This story takes place on a surface built from one short helix, the loops beside it, and the tail end of the chain. It is mostly greasy and proline-rich, with a few polar and positively charged spots. The target is a DUF6597 domain-containing protein from unclassified Paenibacillus, and the binder is an antibody Fv, a paired heavy and light variable domain. Every structure and every verdict on binding here was computed, not measured, so whether any of these designs really binds is unknown.

Target sequence: MKHEDHAIRPRMGLLNLDEGDKRYCLTRYAPSEALSSLVKHFWIVSWDLTGHDPYPQHVVPNPCVNLVVERGNTFFFGPSGQKFSYLVREKRCVFGVKFKPGGFYLFIRTPVSTLYGNPLGVSGVLDVDAPQLEERLLGDGSDADKVSYMDQLLCKHLPPL

Starting binder, heavy then light chain: VH: EVQLLESGPELVRLGASVKVSCKASGYGSDLDITYWVKQSHGKSLEWIGYILLEVDYISYNQKFKGKATLTVDKSSSTAFMHLNSLTSEDSAVYYCARHIIDEITDEETIYWGQGTSVTVSS VL: DIVMTQAAPSVPVTPGESVSISCRSSKSLVRYGGNSNLYWFLQRPGQSPQLLIYRASNRASGVPDRFSGSGSGTAFTLRISKVEAEDVGVYYCMQDSFRNITFGGGTKLDVK

The two are predicted to dock like this:
Amino acid sequence: MKHEDHAIRPRMGLLNLDEGDKRYCLTRYAPSEALSSLVKHFWIVSWDLTGHDPYPQHVVPNPCVNLVVERGNTFFFGPSGQKFSYLVREKRCVFGVKFKPGGFYLFIRTPVSTLYGNPLGVSGVLDVDAPQLEERLLGDGSDADKVSYMDQLLCKHLPPL
Amino acid sequence: EVQLLESGPELVRLGASVKVSCKASGYGSDLDITYWVKQSHGKSLEWIGYILLEVDYISYNQKFKGKATLTVDKSSSTAFMHLNSLTSEDSAVYYCARHIIDEITDEETIYWGQGTSVTVSS
Amino acid sequence: DIVMTQAAPSVPVTPGESVSISCRSSKSLVRYGGNSNLYWFLQRPGQSPQLLIYRASNRASGVPDRFSGSGSGTAFTLRISKVEAEDVGVYYCMQDSFRNITFGGGTKLDVK
């Protein structure tokens, strides 16, 4: 039996969030069969720093493309040779899609290297704008409904079987 | 250098099936796509479908959905195309092509097989 | 489907002259990073197609520098400077920007 791939950490690279500190909630969800060859998993992370000072978190480059849905900051992030800082603050939720190596090519039909250091907006790829996606995925719905919505949206953009 | 070798010419009857093979010298770790293309006599090229090998994703031109079935045997580095229920309109030269994208340099290479002539006799 | 149009089915040329072959798409081929996923192939008589240009303007390895590609969006040109006898054949454009791949009808280079 092969073990699951443990490289499911959010693109944000908040390494200390995995150490049993209860300041965050991280959950991952498997894709539908139609996406299983292209998407590794969906992930949802939330935290609450209410009453605490914001702090910068250094994000380690990820060899995979991730869609990261966050209010005011929704992009596809490609692999990067440069770490960057993310300001962890307030009470927030982030929804993500981690693509398998090679899995994102079918959505853009251009070498993925063109995304290195140049995050890509969603509107040219998914036929939705970032505010619409943020409202649907970061609101009050269940995780299952959010994952199902994103899964179906991605499936609409696959080359026909 | 990677070469693609297709199976030889086929003369088949109406309603029969044919399976064309396309042997590569080896599959790599780069982004690697195997295409199948039809060329009727005196006409342009028309894609049939492809397999993106890295993720085992198969896509068809919907015109050929149900007519063509694409498979690959990675252990022998051989792609296959099965055409069923042949009619005279299926008579053509069929090419496999292999599109390789270097993930570091973004250079692209497309190798083509020599073509397989399929003739459907009435 | 995106229609690829090569308006000239044949282009006459004298060896040593330069020639341009045009290709138009029914829809913009611009993708991320400003690239247009347009490809040019040469099919010499009795041979398989051969890649000349990828992503509109990039010359494939081993292709002589007399071949160049230009254009973006919906209009593309393959230029061949100082045509040689070995350049005879049919030139096809192809798009790979969307769900379906489509080819142009081809342009025969008619070397006099």

Binder residues carry the prefix H: or L:, and residues without a prefix belong to the target. Numbering runs sequentially along each chain. In the starting model, the heavy chain covered Tyr105 and Leu106 on the helix, Ser37 and Leu38 on a loop, and the tail from Leu158 to Leu161. H:Tyr57 sat at the center of that contact. The light chain covered the far end of the helix, around Ile108, Arg109 and Pro111, and reached Leu120. Each mutant below was built on the running best and compared with it.

## H:Asp106→Asn, L:Arg55→Ile, L:Asp96→Tyr

H:Asp106, in CDR-H3, packed against Pro111 and hydrogen-bonded to Ser113. L:Arg55, in CDR-L2, also lay on Pro111, while L:Asp96, in CDR-L3, formed a salt bridge with Arg109. Together the edits were predicted to be strongly harmful, and the starting design remained the running best. The model gave no trustworthy placement for the new side chains. Each edit removed a charge, which may have weakened the polar contacts, but the blame cannot be divided.

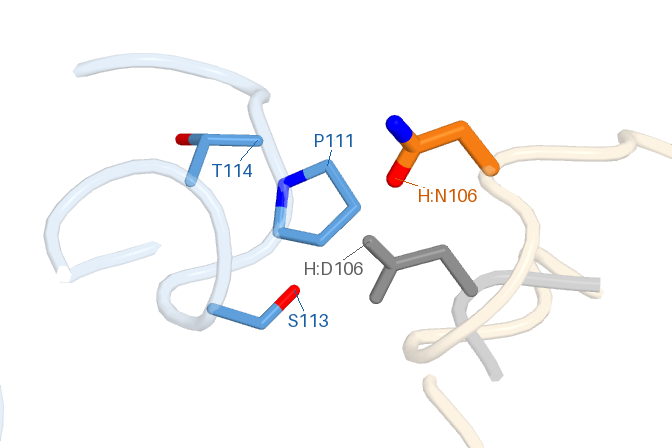
H:Asp106→Asn beside Pro111, Ser113 and Thr114, with the old side chain in gray, the new one in orange and the target in blue. Each close-up shows one of several predicted models, with close polar atoms joined by dashes; the description keeps to bonds found in a majority of the models.

## H:Tyr50→Arg, H:Tyr57→Leu

Both tyrosines sit in CDR-H2. H:Tyr50 packed on Leu106 and Arg109 and hydrogen-bonded to Arg109. H:Tyr57 packed on Leu38, Leu106, Leu158, Pro159 and Leu161, and its side chain hydrogen-bonded to the backbone of Pro159. Replacing the pair was predicted to be strongly harmful, so the running best was unchanged. No reliable new contacts could be read. A likely reason is the loss of two aromatic rings from a greasy patch, though the edits were not separated.

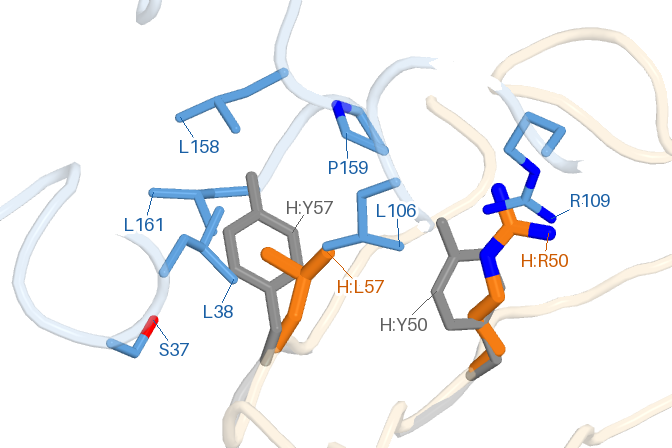
H:Tyr57→Leu and H:Tyr50→Arg, laid onto the earlier design's pose, near Leu38, Leu106, Arg109 and Pro159.

## L:Tyr32→Pro

L:Tyr32, in CDR-L1, rested on Ile108 and Leu120. This single edit was predicted to be helpful, and it became part of the running best. The proline kept both contacts. Elsewhere, the backbone of L:Phe98 gained a hydrogen bond to Arg109, while H:Ile33 lost its packing on Tyr105. Perhaps a compact, nonpolar residue was enough for this greasy spot.

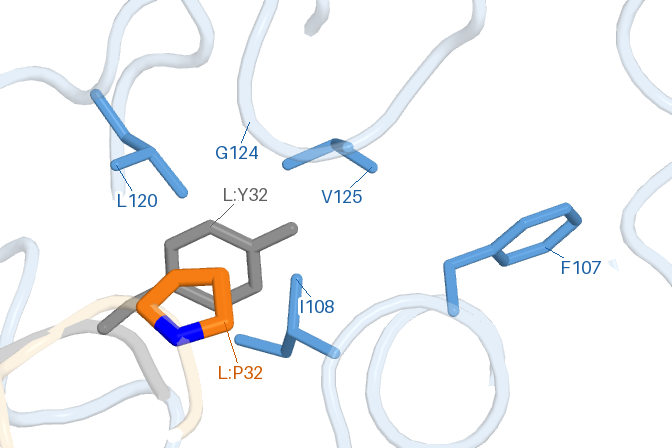
L:Tyr32→Pro facing Phe107, Ile108, Leu120, Gly124 and Val125.

## L:Ser97→Thr

L:Ser97, in CDR-L3, only grazed Arg109. The edit was predicted to be harmless, with no real change either way, and it was not carried forward. Threonine made the same slight contact. Around it, H:Tyr50 and L:Arg55 gained packing on Arg109 and Thr110, while L:Arg31, L:Phe98 and L:Arg99 each lost a contact. One small polar residue had replaced another at the margin, which probably explains the tie.

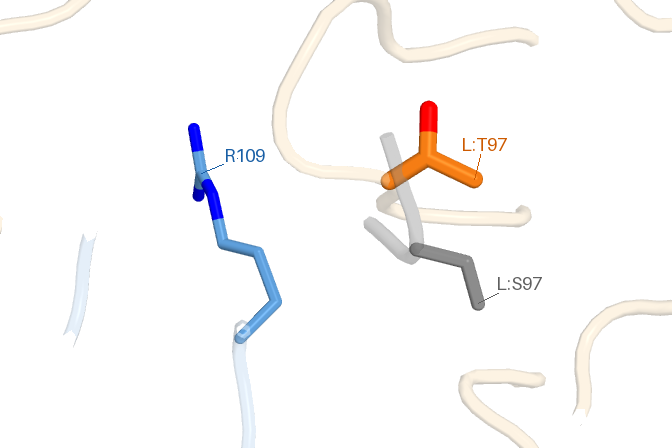
L:Ser97→Thr near Arg109.

## H:Ile33→Thr, H:Tyr50→Ser

H:Ile33, in CDR-H1, now touched Tyr105 only lightly. H:Tyr50 packed on Leu106 and hydrogen-bonded to Arg109. Predicted to be strongly harmful, the pair was dropped. The model could not place either new residue with confidence. Both edits traded nonpolar bulk for something smaller and more polar, a plausible cause, although neither was tested alone.

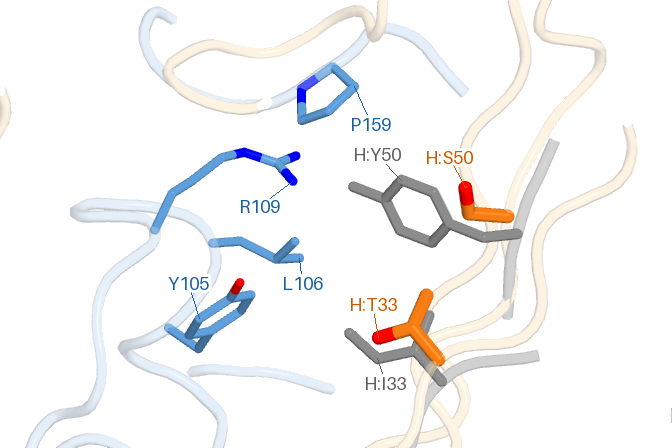
H:Tyr50→Ser and H:Ile33→Thr near Tyr105, Leu106, Arg109 and Pro159.

## H:Val55→Leu

H:Val55, in CDR-H2, packed on Leu38 and Gly102. Although the edit adds only one carbon, it was predicted to be strongly harmful, and valine stayed. The model found no dependable position for the leucine. Since the two residues are equally greasy, size is the likelier problem.

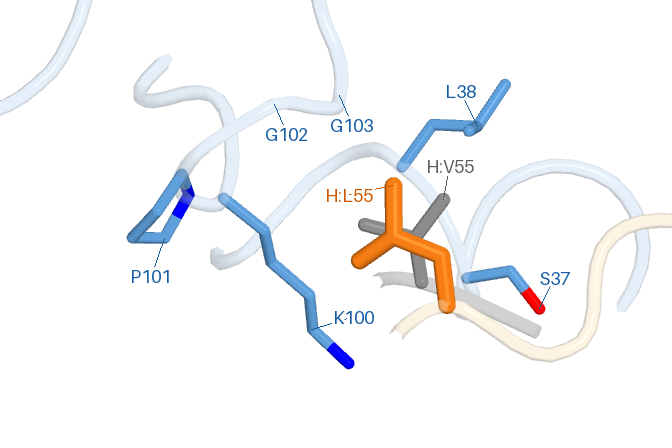
H:Val55→Leu beside Ser37, Leu38, Lys100, Pro101, Gly102 and Gly103.

## H:Ile104→Glu, L:Arg99→Ser

H:Ile104, in CDR-H3, had no steady contact with the target. L:Arg99, in CDR-L3, packed on His157, Pro159 and Pro160. The two edits together were predicted to be helpful, and both joined the running best. The glutamate still touched nothing steadily, and the serine kept only Pro159. L:Pro32 gained packing on Val125. With fewer direct contacts at the edited sites, the contacts do not explain the gain.

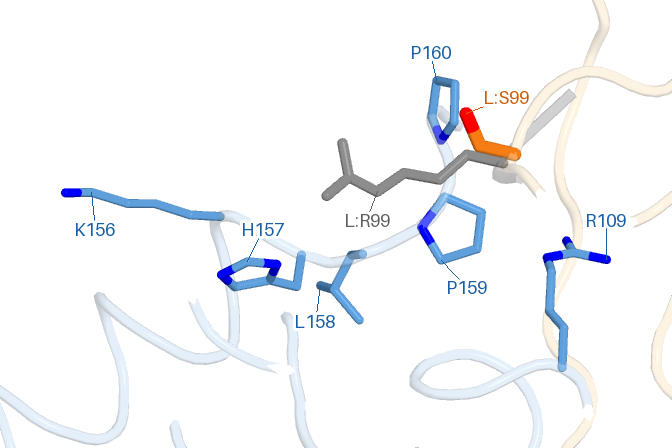
L:Arg99→Ser near Lys156, His157, Pro159 and Pro160.

## H:Val55→Leu, L:Ser97→Thr, L:Ser99→Lys

In this background H:Val55 packed on Ser37 and Leu38, L:Ser97 grazed Arg109, and L:Ser99 lay on Pro159. The set was predicted to be harmful, and the running best held. The leucine moved to Lys100 and Gly102. The lysine packed on His157, Pro159 and Pro160 and hydrogen-bonded to the backbone of Lys156, while the threonine changed little. L:Pro32, L:Asn35 and L:Arg55 each lost a contact. The larger leucine may have given up a better fit, but the set does not isolate it.

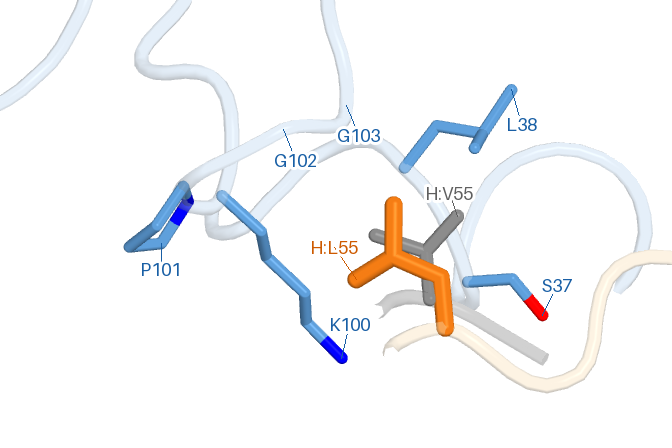
H:Val55→Leu, one of three edits in this mutant, near Ser37, Leu38, Lys100 and Gly102.

## H:Asp106→Phe, L:Pro32→Ile

H:Asp106 packed on Pro111 and hydrogen-bonded to Ser113; L:Pro32 packed on Leu120 and Val125. The double edit was predicted to be strongly harmful and went no further. The phenylalanine packed on Pro111, Ser113 and Thr114, and the isoleucine on Ile108 and Leu120. However, L:Arg31, L:Asn35 and L:Arg55 each lost a hydrogen bond. That polar loss fits the result, whichever edit caused it.

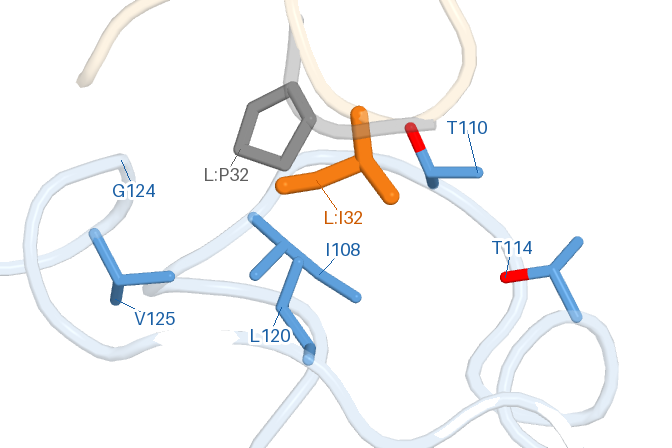
L:Pro32→Ile near Ile108, Leu120, Gly124 and Val125.

## H:Val55→Gly, L:Arg31→Ser, L:Arg55→Tyr

H:Val55 packed on Ser37 and Leu38. L:Arg31, in CDR-L1, hydrogen-bonded to the backbone of Phe107 and Ile108. L:Arg55 hydrogen-bonded to Tyr105 and to the backbone of Arg109, and packed on Pro111. Changing all three was predicted to be strongly harmful, so the earlier residues stayed. No trustworthy new contacts emerged. The loss of two long, charged side chains probably contributed, but glycine's missing bulk could have too.

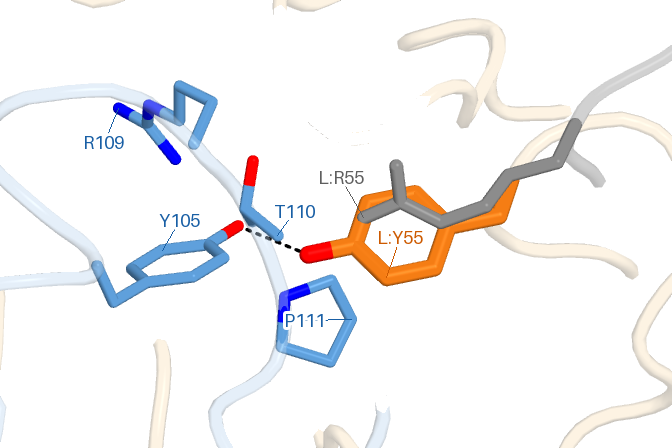
L:Arg55→Tyr near Tyr105, Arg109, Thr110 and Pro111.

## H:Ile33→Phe, H:Ile101→Val, L:Arg31→Gly

H:Ile33 and H:Ile101, the latter in CDR-H3, both packed on Tyr105, and L:Arg31 hydrogen-bonded to the backbone of Phe107 and Ile108. As a set, the edits were predicted to be harmful and were not kept. The phenylalanine packed on Tyr105 and also Leu106, the valine made only slight contact with Tyr105 and Pro111, and the glycine reached nothing. Glycine has no side chain to replace arginine's hydrogen bonds, a likely but unisolated cause.

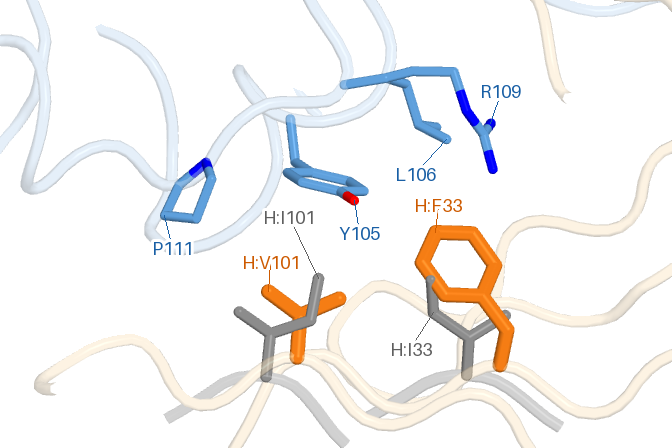
H:Ile33→Phe and H:Ile101→Val near Tyr105, Leu106 and Pro111.

## L:Ser97→Thr, in the newer background

L:Ser97 still only brushed Arg109. The edit was again tested alone, and again it was predicted to be harmless, leaving the running best as it was. Threonine touched Arg109 just as lightly. H:Tyr50 gained packing on Arg109, while L:Pro32 and L:Ser99 lost theirs on Val125 and Pro159. So small a change at the edge would be expected to matter little.

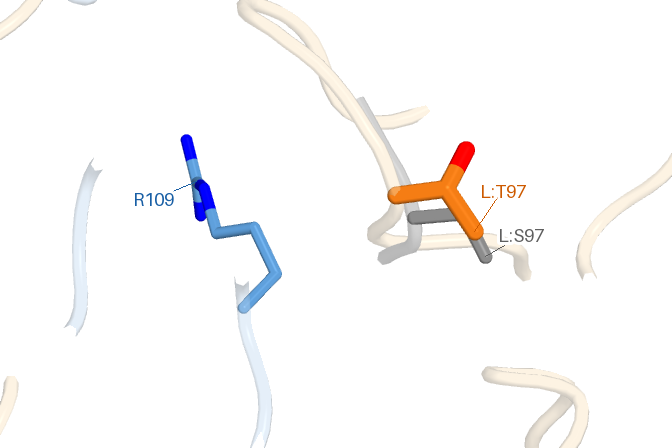
L:Ser97→Thr near Arg109, in the newer background.

## H:Tyr57→Lys, H:Ile101→Tyr, L:Ser97→Leu

H:Tyr57 kept its broad packing from Leu38 to Leu161 and its hydrogen bond to the backbone of Pro159. H:Ile101 packed on Tyr105, and L:Ser97 barely met Arg109. The combination was predicted to be strongly harmful, and none of it was retained. The model could not settle the new residues. Putting a charged lysine in place of an aromatic ring on a greasy surface is a reasonable suspect, though the other edits may share the blame.

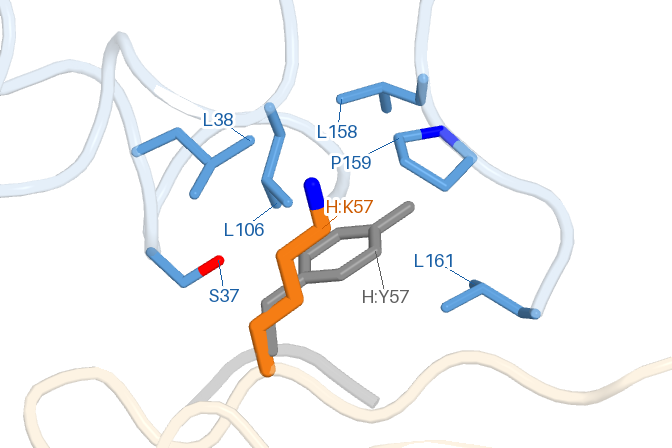
H:Tyr57→Lys, laid onto the earlier design's pose, near Leu38, Leu106, Leu158, Pro159 and Leu161.

## H:Val55→Leu, alone in the newer background

H:Val55 packed on Ser37 and Leu38. On its own here, the leucine was predicted to be strongly harmful, so valine remained. This time its contacts could be read: it packed on Lys100 and Gly102, and its backbone hydrogen-bonded to Ser37. H:Tyr57 lost its packing on Leu158 and Pro159 and its hydrogen bond to the backbone of Pro159. The extra bulk may have disturbed that neighboring tyrosine.

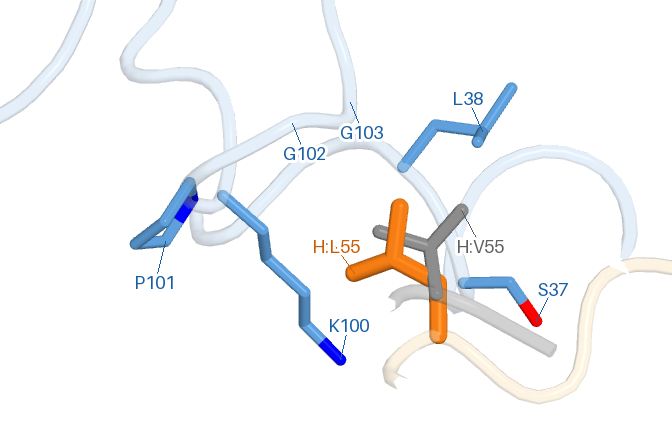
H:Val55→Leu near Ser37, Leu38, Lys100 and Gly102, in the newer background.

## H:Ile33→Phe, H:Glu54→Gln, H:Asp56→Asn

H:Ile33 packed on Tyr105. In CDR-H2, H:Glu54 packed on Pro101, and H:Asp56 had no steady contact. The three edits were predicted to be helpful together, and all entered the running best. The phenylalanine packed on Tyr105 and Leu106, the glutamine touched Pro101 and Gly102 lightly, and the asparagine stayed clear. L:Asp96 lost its salt bridge with Arg109. The larger aromatic ring on the helix may have helped, but its share is unknown.

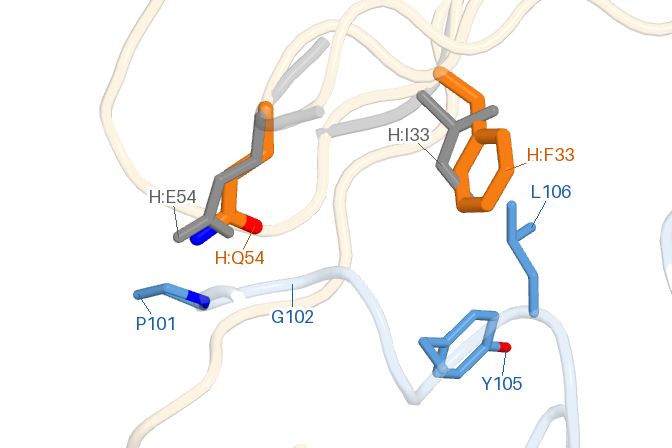
H:Ile33→Phe and H:Glu54→Gln near Pro101, Gly102, Tyr105 and Leu106.

## H:Asp106→Gly, L:Gly33→Asn, L:Ser99→Lys

H:Asp106 packed on Pro111 and hydrogen-bonded to Ser113. L:Gly33, in CDR-L1, had no steady contact, and L:Ser99 packed on Pro159. Overall the set was predicted to be harmless, about level with the running best, which stayed in place. The glycine scarcely met Pro111, but the asparagine packed on Thr110 and Thr114, the lysine gained contacts from Lys156 to Pro160, and H:Glu103 bonded to Val112 and Ser113. Gains and losses may have canceled out.

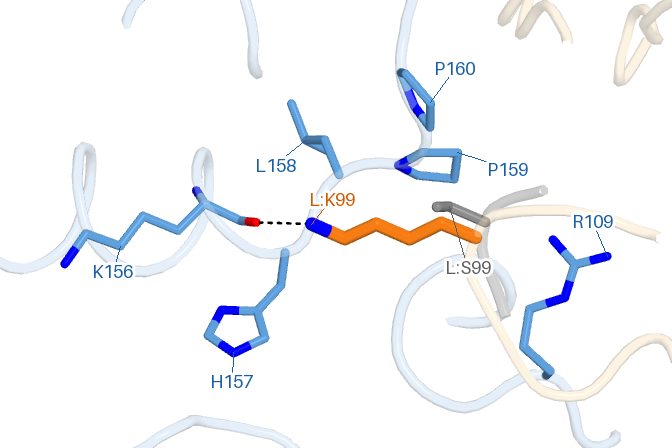
L:Ser99→Lys near Lys156, His157, Pro159 and Pro160.

## L:Asn37→Leu

L:Asn37, in CDR-L1, used its side chain to hydrogen-bond to the backbone of Arg109. The single edit was predicted to be harmful, and asparagine stayed. The leucine packed on Arg109, and L:Asp96 regained its salt bridge there, but L:Arg55 lost its hydrogen bonds to Tyr105 and the Arg109 backbone. Leucine's side chain cannot hydrogen-bond, which probably explains much of the drop.

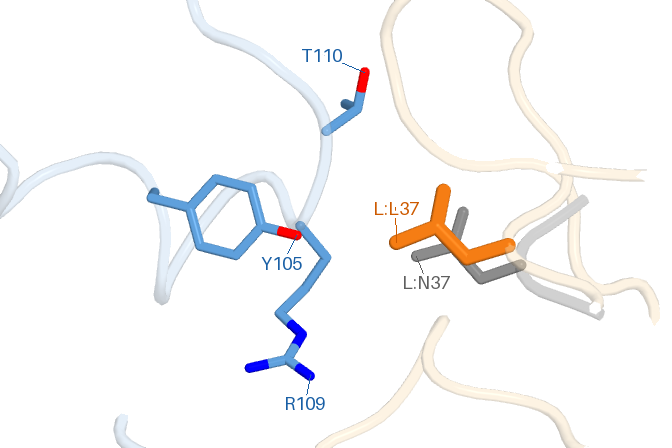
L:Asn37→Leu near Tyr105, Arg109 and Thr110.

## The best design and what this target wants

The overall best was the mutant carrying H:Ile33→Phe, H:Glu54→Gln, H:Asp56→Asn, H:Ile104→Glu, L:Tyr32→Pro and L:Arg99→Ser. It was predicted to be far better than the starting design.

Final binder, heavy then light chain: VH: EVQLLESGPELVRLGASVKVSCKASGYGSDLDFTYWVKQSHGKSLEWIGYILLQVNYISYNQKFKGKATLTVDKSSSTAFMHLNSLTSEDSAVYYCARHIIDEETDEETIYWGQGTSVTVSS VL: DIVMTQAAPSVPVTPGESVSISCRSSKSLVRPGGNSNLYWFLQRPGQSPQLLIYRASNRASGVPDRFSGSGSGTAFTLRISKVEAEDVGVYYCMQDSFSNITFGGGTKLDVK

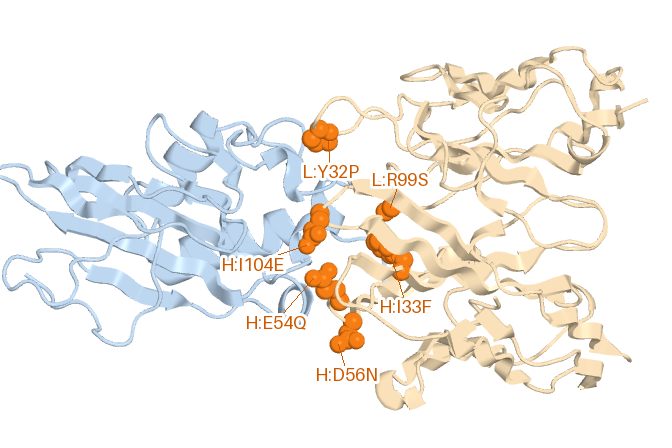
The final complex, with the target in pale blue, the binder in pale orange and the changed side chains as orange spheres.

The predictions favor a greasy, aromatic heavy-chain center. Tyrosine at H:50 and H:57 served Leu106, Arg109 and the tail, and every set that replaced either one fell sharply, though never with a single edit. H:55 favors valine: leucine alone failed twice. At H:33, phenylalanine reached Tyr105 and Leu106, but it appeared in both a helpful and a harmful set, so its own value is open.

The light chain seems to need polar reach. Asparagine at L:37 has the clearest support, from a single edit. Arginines at L:31 and L:55 are worth keeping, since every set that removed one did worse. Proline suits L:32.

Some positions look more forgiving. L:97 accepted threonine twice, and L:99 has no clear preference. H:106 is uncertain, because glycine was tolerated in one set while asparagine and phenylalanine appeared in failing ones. Above all, the predictions advise against extra bulk at H:55, and against trading the central tyrosines or the light chain's hydrogen-bonding side chains for residues that cannot do the same work.